The target is a bacterial HTH deoR-type domain-containing protein: MKPSTHRMLTRIKSVYMYISEKGTVTTQELVDEFGTTPRTIQRDLNVLLYNDLVRSPSKGKWTTTNKKVRISS

The starting binder is a 124-residue nanobody (VHH): EVQLVESGGGLVQPGGSLRLSCAASGFTFSRYNMGWFRQAPGQEREFVALIYHYRGPTDYSDSAKGRFTISRDNAKNTVYLQMNSLKPEDTGVYFCAAIRGYEGVDRPESYDYWGQGTQVTVSS

The two are predicted to dock like this:
């Protein structure tokens, strides 16, 4: 696996874990927490969404699904 | 005033170990992702390891994976790099760096703050 892909996957895990801990979060809360742009957050959320790890219960809000995942190094 | 101060560098034999420390001040340490980079003479700074601010997921360069471990202690505002099975190729100046965002975490130009560096020399 390319180093850039491995780093991207590790980065996205932090976003996923944050949503999982908080329950339901807004896109803006993620932007503030991770010190980045809405575009970057939305890109990471789209990866998580495509993998059925998160869902949007209403516009701009995000929560984890019931899909079980192994979060490890 | 932001400061990152590395320590723990030195001369070691191949196969040896070193533990680097980086003491941080002047910013909200718990909100920053922390990285280690290294630079050999005549080379650009290269990514070694990263620990994220939230629950500490980690990432490593191919050369570091399996041998180096990054960790952080938010109570002490300190990040560490445990380096095992050291090789001559690991010789260089090791820099601690802090990034508020997470875009380009493997690129030196993305980082907000840098330490002065600590020399690691692996030679018999």
């Amino acid at each position: 696996m390319k180093p850039s892909t491995h780093r991207m996957l590790t980065r996205i895990k932090s976003v996923y874990m944050y949503i999982s801990e908080k329950g339901t979060v807004t896109t803006q809360e993620l932007v503030d927490e991770f010190g980045t742009t809405p575009r970057t957050i939305q890109r990471d959320l789209n990866v998580l969404l495509y993998n059925d790890l998160v869902r949007s219960p209403s516009k701009g809000k995000w929560t984890t699904t019931n899909k079980k995942v192994r979060i490890s190094s | 005033e932001v400061q990152l101060v590395e320590s723990g560098g030195g001369l070691v034999q191949p196969g040896g170990s070193l533990r680097l420390s980086c003491a941080a001040s002047g910013f909200t340490f718990s909100r920053y992702n922390m990285g280690w980079f290294r630079q050999a003479p005549g080379q650009e700074r290269e990514f070694v390891a990263l620990i994220y601010h939230y629950r500490g997921p980690t990432d490593y360069s191919d050369s570091a994976k399996g041998r180096f471990t990054i960790s952080r202690d938010n109570a002490k505002n300190t990040v560490y790099l445990q380096m095992n099975s050291l090789k001559p190729e690991d010789t260089g100046v090791y820099f601690c760096a802090a990034i508020r965002g997470y875009e380009g975490v493997d690129r030196p130009e993305s980082y907000d703050y840098w330490g002065q560096g600590t020399q690691v020399t692996v030679s018999s």

The site is largely helical. Target R7 and R11 supply positive charge, E21, D32 and E33 supply negative charge, and T10, M17, Y18 and F34 offer surfaces for packing. The nanobody meets them mainly through CDR2 and CDR3. Residues are numbered sequentially along each chain, not by an antibody scheme.

All structures and outcomes here are computed, and none comes from an assay. Each mutant is made from the best nanobody so far, the incumbent, and compared with it.

The first mutant is D59K/Y102F. In CDR2, D59 forms a salt bridge with target R7 and hydrogen-bonds to H6. In CDR3, Y102 lies against target R11, V15, F34, T36 and T40 and hydrogen-bonds to D44. Against the incumbent, the pair loses on predicted binding. No reliable pose emerges, but lysine may repel target R7, and phenylalanine lacks the hydroxyl for bonding to D44.

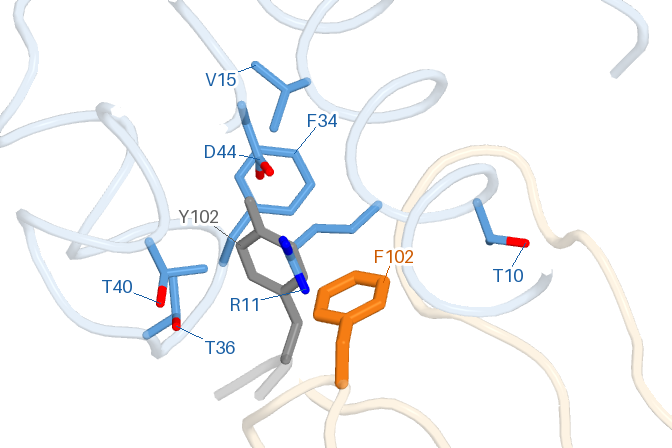
Y102F is shown with the old side chain gray, the new one orange, and target residues, including R11, F34 and D44, blue. The close-ups each come from a single predicted structure, whose polar contacts are dashed; the text goes by what most predictions agree on, which may be fewer bonds.

Y102N/D106W changes the same tyrosine along with CDR3's D106, another salt-bridge partner of target R7. When these mutations enter the incumbent, modelled binding weakens. The new contacts are uncertain, and the loss of either ring packing or a charge pair could be responsible.

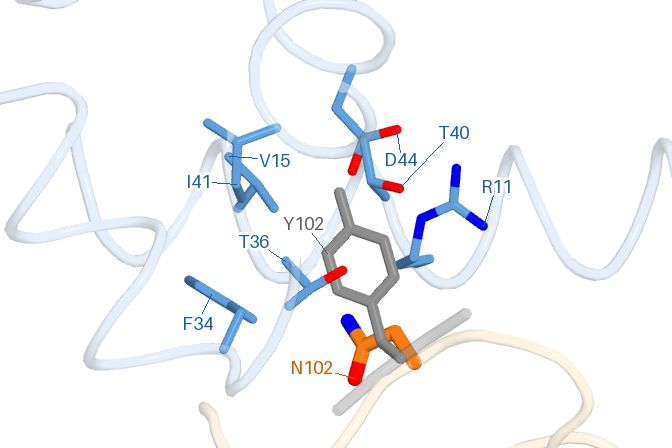
Y102N is shown among target R11, V15, F34 and D44.

P57R/D59S replaces a CDR2 proline resting on target S14 and the aspartate paired with target R7. The predicted interaction suffers greatly. The mutant has no dependable placement, though removing an acid and adding a base near a target arginine is plausibly unfavorable.

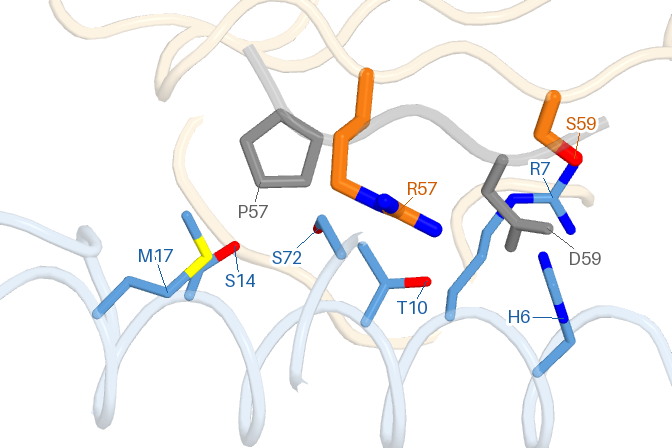
P57R/D59S appears beside target H6, R7, T10 and S14.

P57L changes only the proline that touches target S14. Relative to the incumbent, it is predicted to disfavor complex formation. Leucine's contacts are unresolved, so the cause is unclear; proline's rigidity may help the loop in this background.

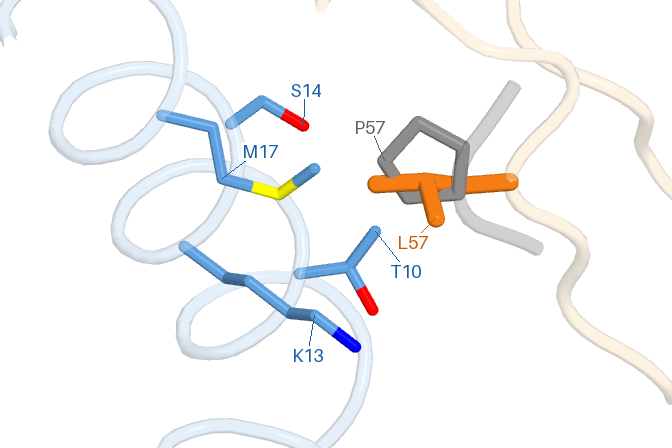
P57L is drawn with target T10, K13, S14 and M17.

Y54V alters a CDR2 tyrosine that lies across target M17, Y18 and E21 and hydrogen-bonds to E21. It loses heavily to the incumbent on computed binding. No trustworthy pose results, and valine is probably too short to cover that stretch of helix.

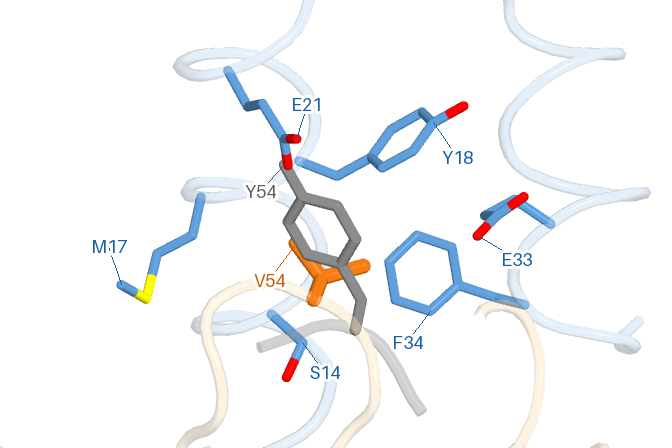
Y54V is shown facing target M17, Y18 and E21.

Y54G/Y102F changes both tyrosines, one on the target's M17 patch and the other by target R11 and F34. With both mutations in place, predicted binding is much weaker. The geometry is uncertain. Glycine removes an entire side chain, but its effect cannot be separated from that of Y102F.

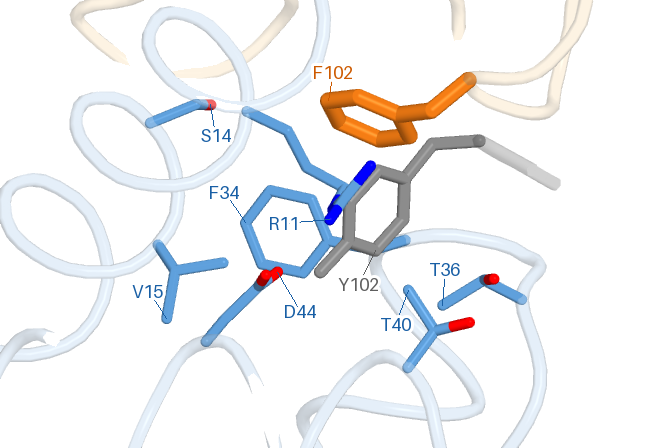
Y102F appears with target R11, F34, T36 and D44.

In Y52Q/R100E, the original CDR2 tyrosine leans on target T10 and R11, while the CDR3 arginine touches target G35 and hydrogen-bonds to the backbone of D32 and E33. The modelled interaction suffers badly, leaving no clear pose. Glutamate cannot donate those hydrogen bonds and may be repelled by the acidic patch, while glutamine gives up aromatic packing.

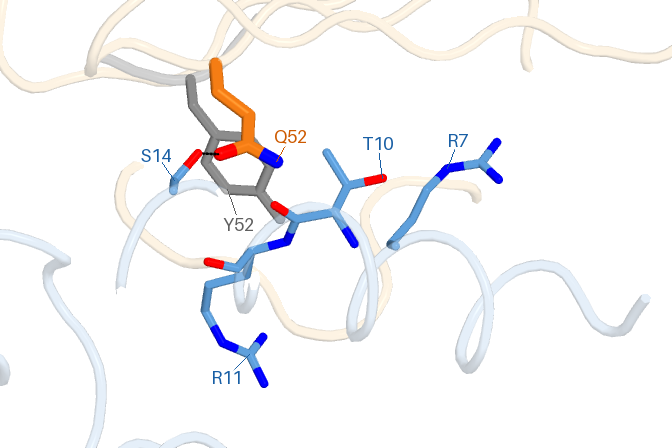
Y52Q is drawn near target R7, T10, R11 and S14.

Y52P/R55E replaces that tyrosine and CDR2's R55, which contacts target M17 and forms a salt bridge with E21. The pair is expected to disfavor complex formation. Its contacts cannot be assigned, but proline may distort the loop, and glutamate would put a like charge near target E21.

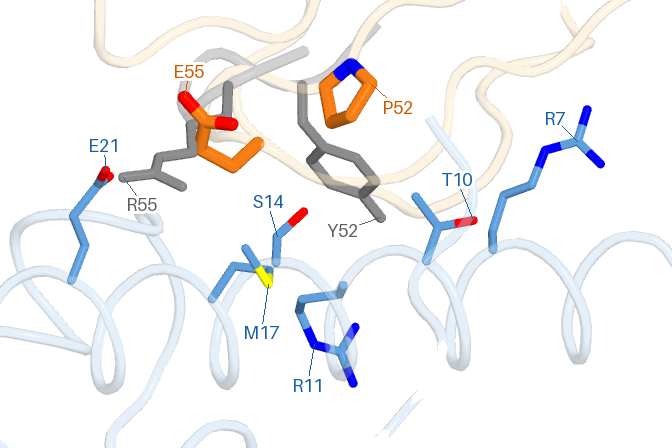
Y52P/R55E is shown with target T10, R11, M17 and E21.

R31S/Y54T changes the CDR1 arginine paired with target E33 and the tyrosine covering target M17 and Y18. Against the incumbent, it loses by a wide margin on predicted binding. There is no reliable pose. Threonine probably shares valine's short reach, and the missing salt bridge may add to the cost.

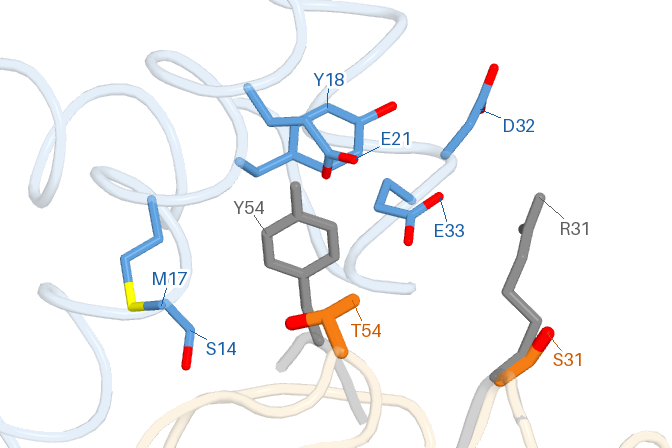
R31S/Y54T is laid onto the incumbent's pose beside target M17, Y18, E21 and E33.

Y52D/Y102I replaces the two rings that contact target R11. When it is introduced, computed binding weakens sharply. The new residues cannot be placed with confidence, but neither is likely to reproduce a tyrosine's broad, flat surface.

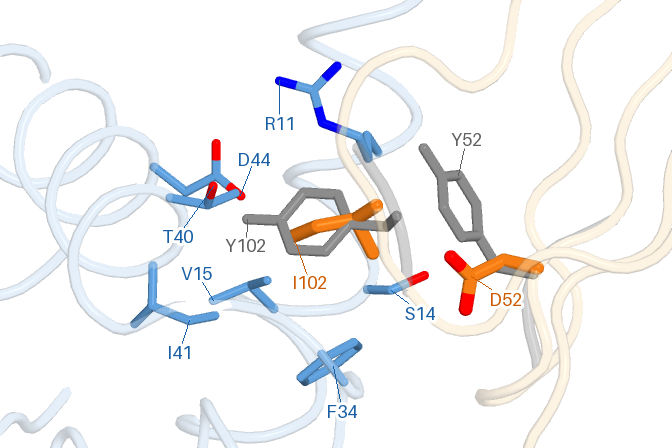
Y52D/Y102I appears among target R11, V15, F34 and D44.

R55L changes only the arginine that touches target M17 and pairs with E21. The predicted interaction benefits, and this mutant becomes the incumbent. Leucine keeps the M17 contact without the salt bridge, and binder Y54 gains a hydrogen bond to the target's M17 backbone. Exposed salt bridges often contribute little because water competes for both charges, so a nonpolar neighbor for methionine and a better-seated Y54 may be worth more.

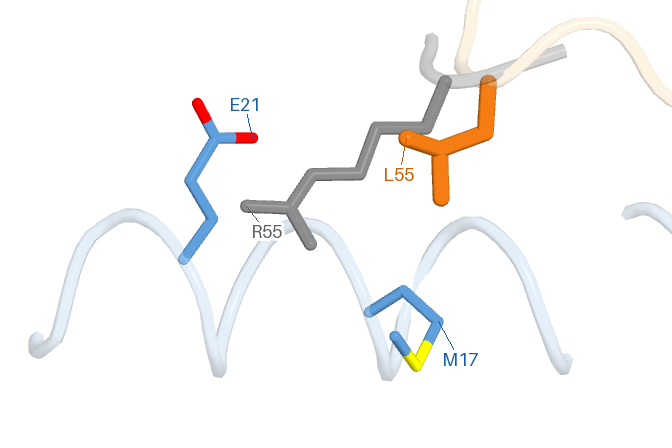
R55L is shown against target M17 and E21.

I99K/E103D alters CDR3. I99 has no consistent target contact, while E103, initially on target T40, forms a salt bridge with R11 in the incumbent. The pair is predicted to favor complex formation and is carried forward with R55L. D103 touches and hydrogen-bonds to target T36, whereas K99 finds no lasting partner. The shorter acid may fit this target loop better, although an indirect contribution from lysine remains possible.

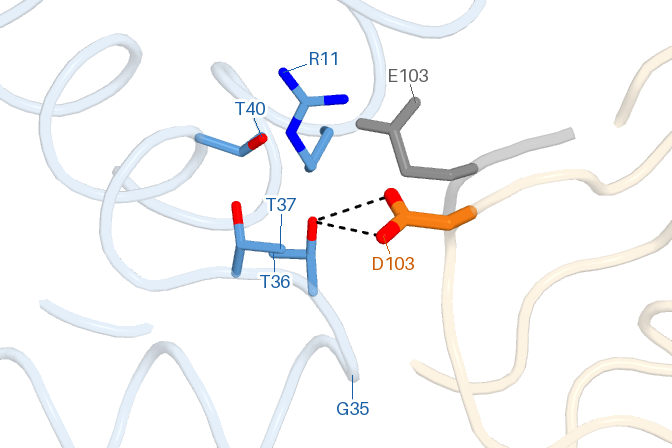
E103D is drawn with target R11, T36 and T40.

Y54N changes a tyrosine that now rests on target S14, M17 and Y18, hydrogen-bonding to E21 and to the backbone of M17 and Y18. It loses heavily to the incumbent on modelled binding. No dependable pose emerges. Asparagine can form hydrogen bonds, so polarity alone seems insufficient without the ring's size.

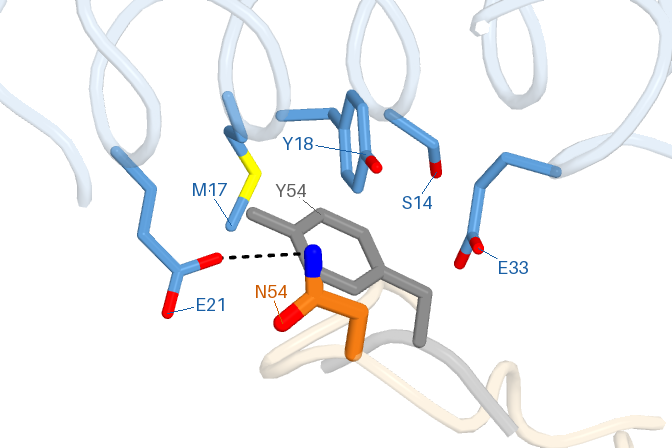
Y54N appears beside target S14, M17, Y18 and E21.

Y54K/G101S changes that tyrosine and a CDR3 glycine that only grazes target F34 and G35. With these mutations, predicted binding is greatly weakened. The contacts are unresolved. Lysine could in principle pair with target E21, but its flexible chain is probably a poor substitute for a ring, and serine's share is unknown.

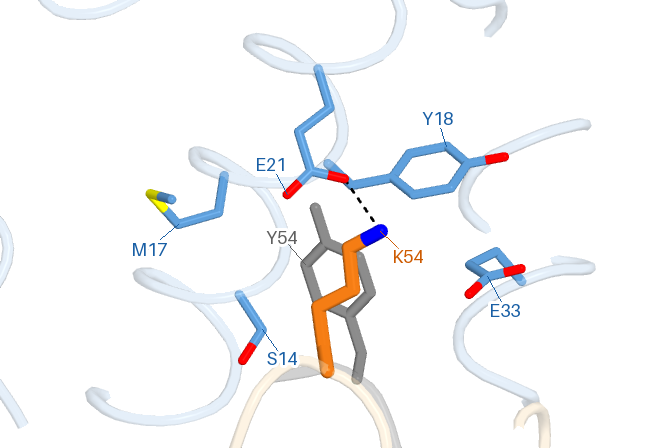
Y54K is shown near target M17, Y18 and E21.

Y54T/G101S puts threonine at the tyrosine's place on the target helix, with the same serine near target F34 and G35. The computed interaction suffers severely. The pose is again uncertain; the lost ring is a likely cause, though serine could also crowd the interface.

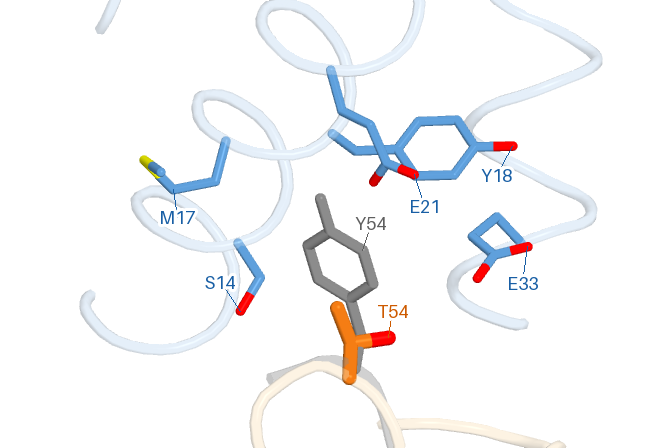
Y54T is laid onto the incumbent's pose beside target S14, M17, Y18 and E21.

P57L/R107E replaces the proline, now resting on target T10, and a CDR3 arginine with no stable target contact. Relative to the incumbent, the pair is predicted to favor complex formation, and both mutations are kept. L57 still meets target T10, and E107 has no regular partner, so the contacts do not explain the gain. Since P57L alone fares worse in the starting design, the difference may come from R107E, the intervening mutations or their combination.

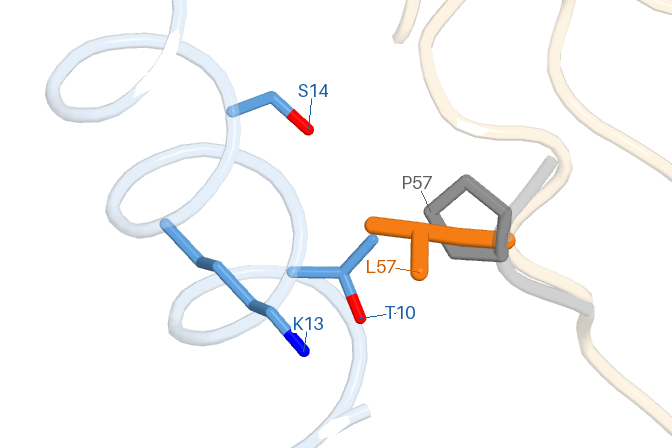
P57L is drawn beside target T10, K13 and S14.

L57V shortens the leucine lying on target T10. Against the incumbent, it loses badly on predicted binding, so leucine stays. Valine still touches T10, leaving the size of the loss unexplained. Its shorter reach or its branching next to the backbone may fit the loop poorly.

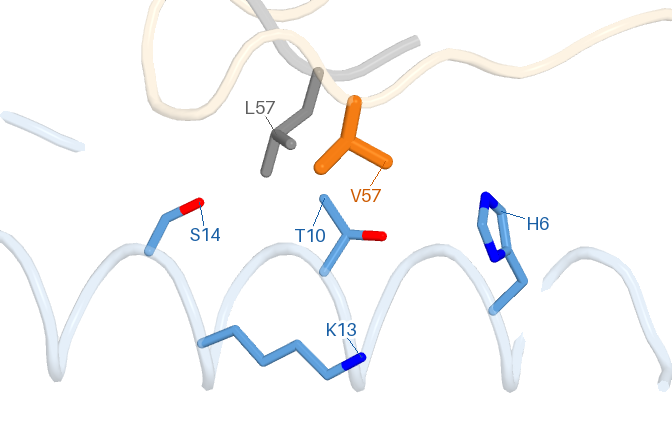
L57V appears with target H6, T10, K13 and S14.

The best design overall carries R55L/P57L/I99K/E103D/R107E. Its interface is modelled with confidence, and its predicted binding is far better than the starting nanobody's.

Its sequence is: EVQLVESGGGLVQPGGSLRLSCAASGFTFSRYNMGWFRQAPGQEREFVALIYHYLGLTDYSDSAKGRFTISRDNAKNTVYLQMNSLKPEDTGVYFCAAKRGYDGVDEPESYDYWGQGTQVTVSS

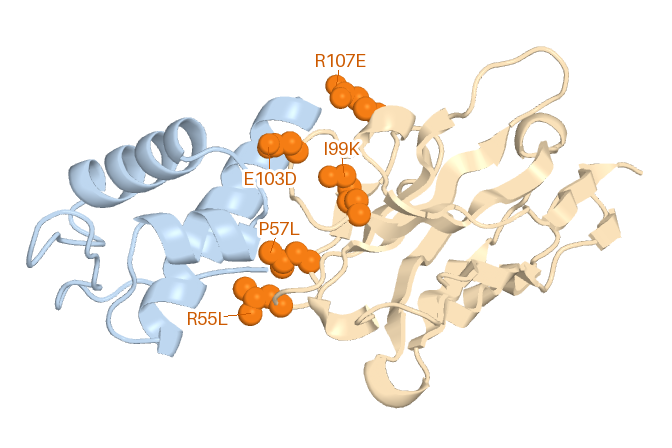
The whole complex shows the target in pale blue and the binder in pale orange, with the side chains of R55L/P57L/I99K/E103D/R107E as orange spheres.

The predictions favor a binder with aromatic anchors and well-placed charges. Binder Y54 has the strongest support: it covers target S14, M17, Y18 and F34 while making hydrogen bonds, and every mutant lacking it fares far worse. Binder Y52 on target T10 and binder Y102 on target R11 and F34 also appear worth keeping, though they are changed only in double mutants. Around these rings, binder acids D59 and D106 pair with target R7, binder R31 pairs with target E33, and binder R100 bonds to the target backbone at D32 and E33.

The predictions also favor leucine at binder position 55, against target M17, and leucine over valine at 57. Aspartate at 103, bonding to target T36, is favored together with K99, and L57 is favored over proline when accompanied by E107 in the later background. They argue against trading the tyrosines for smaller or flexible side chains, and against placing like charges opposite target R7 or the target's acidic residues.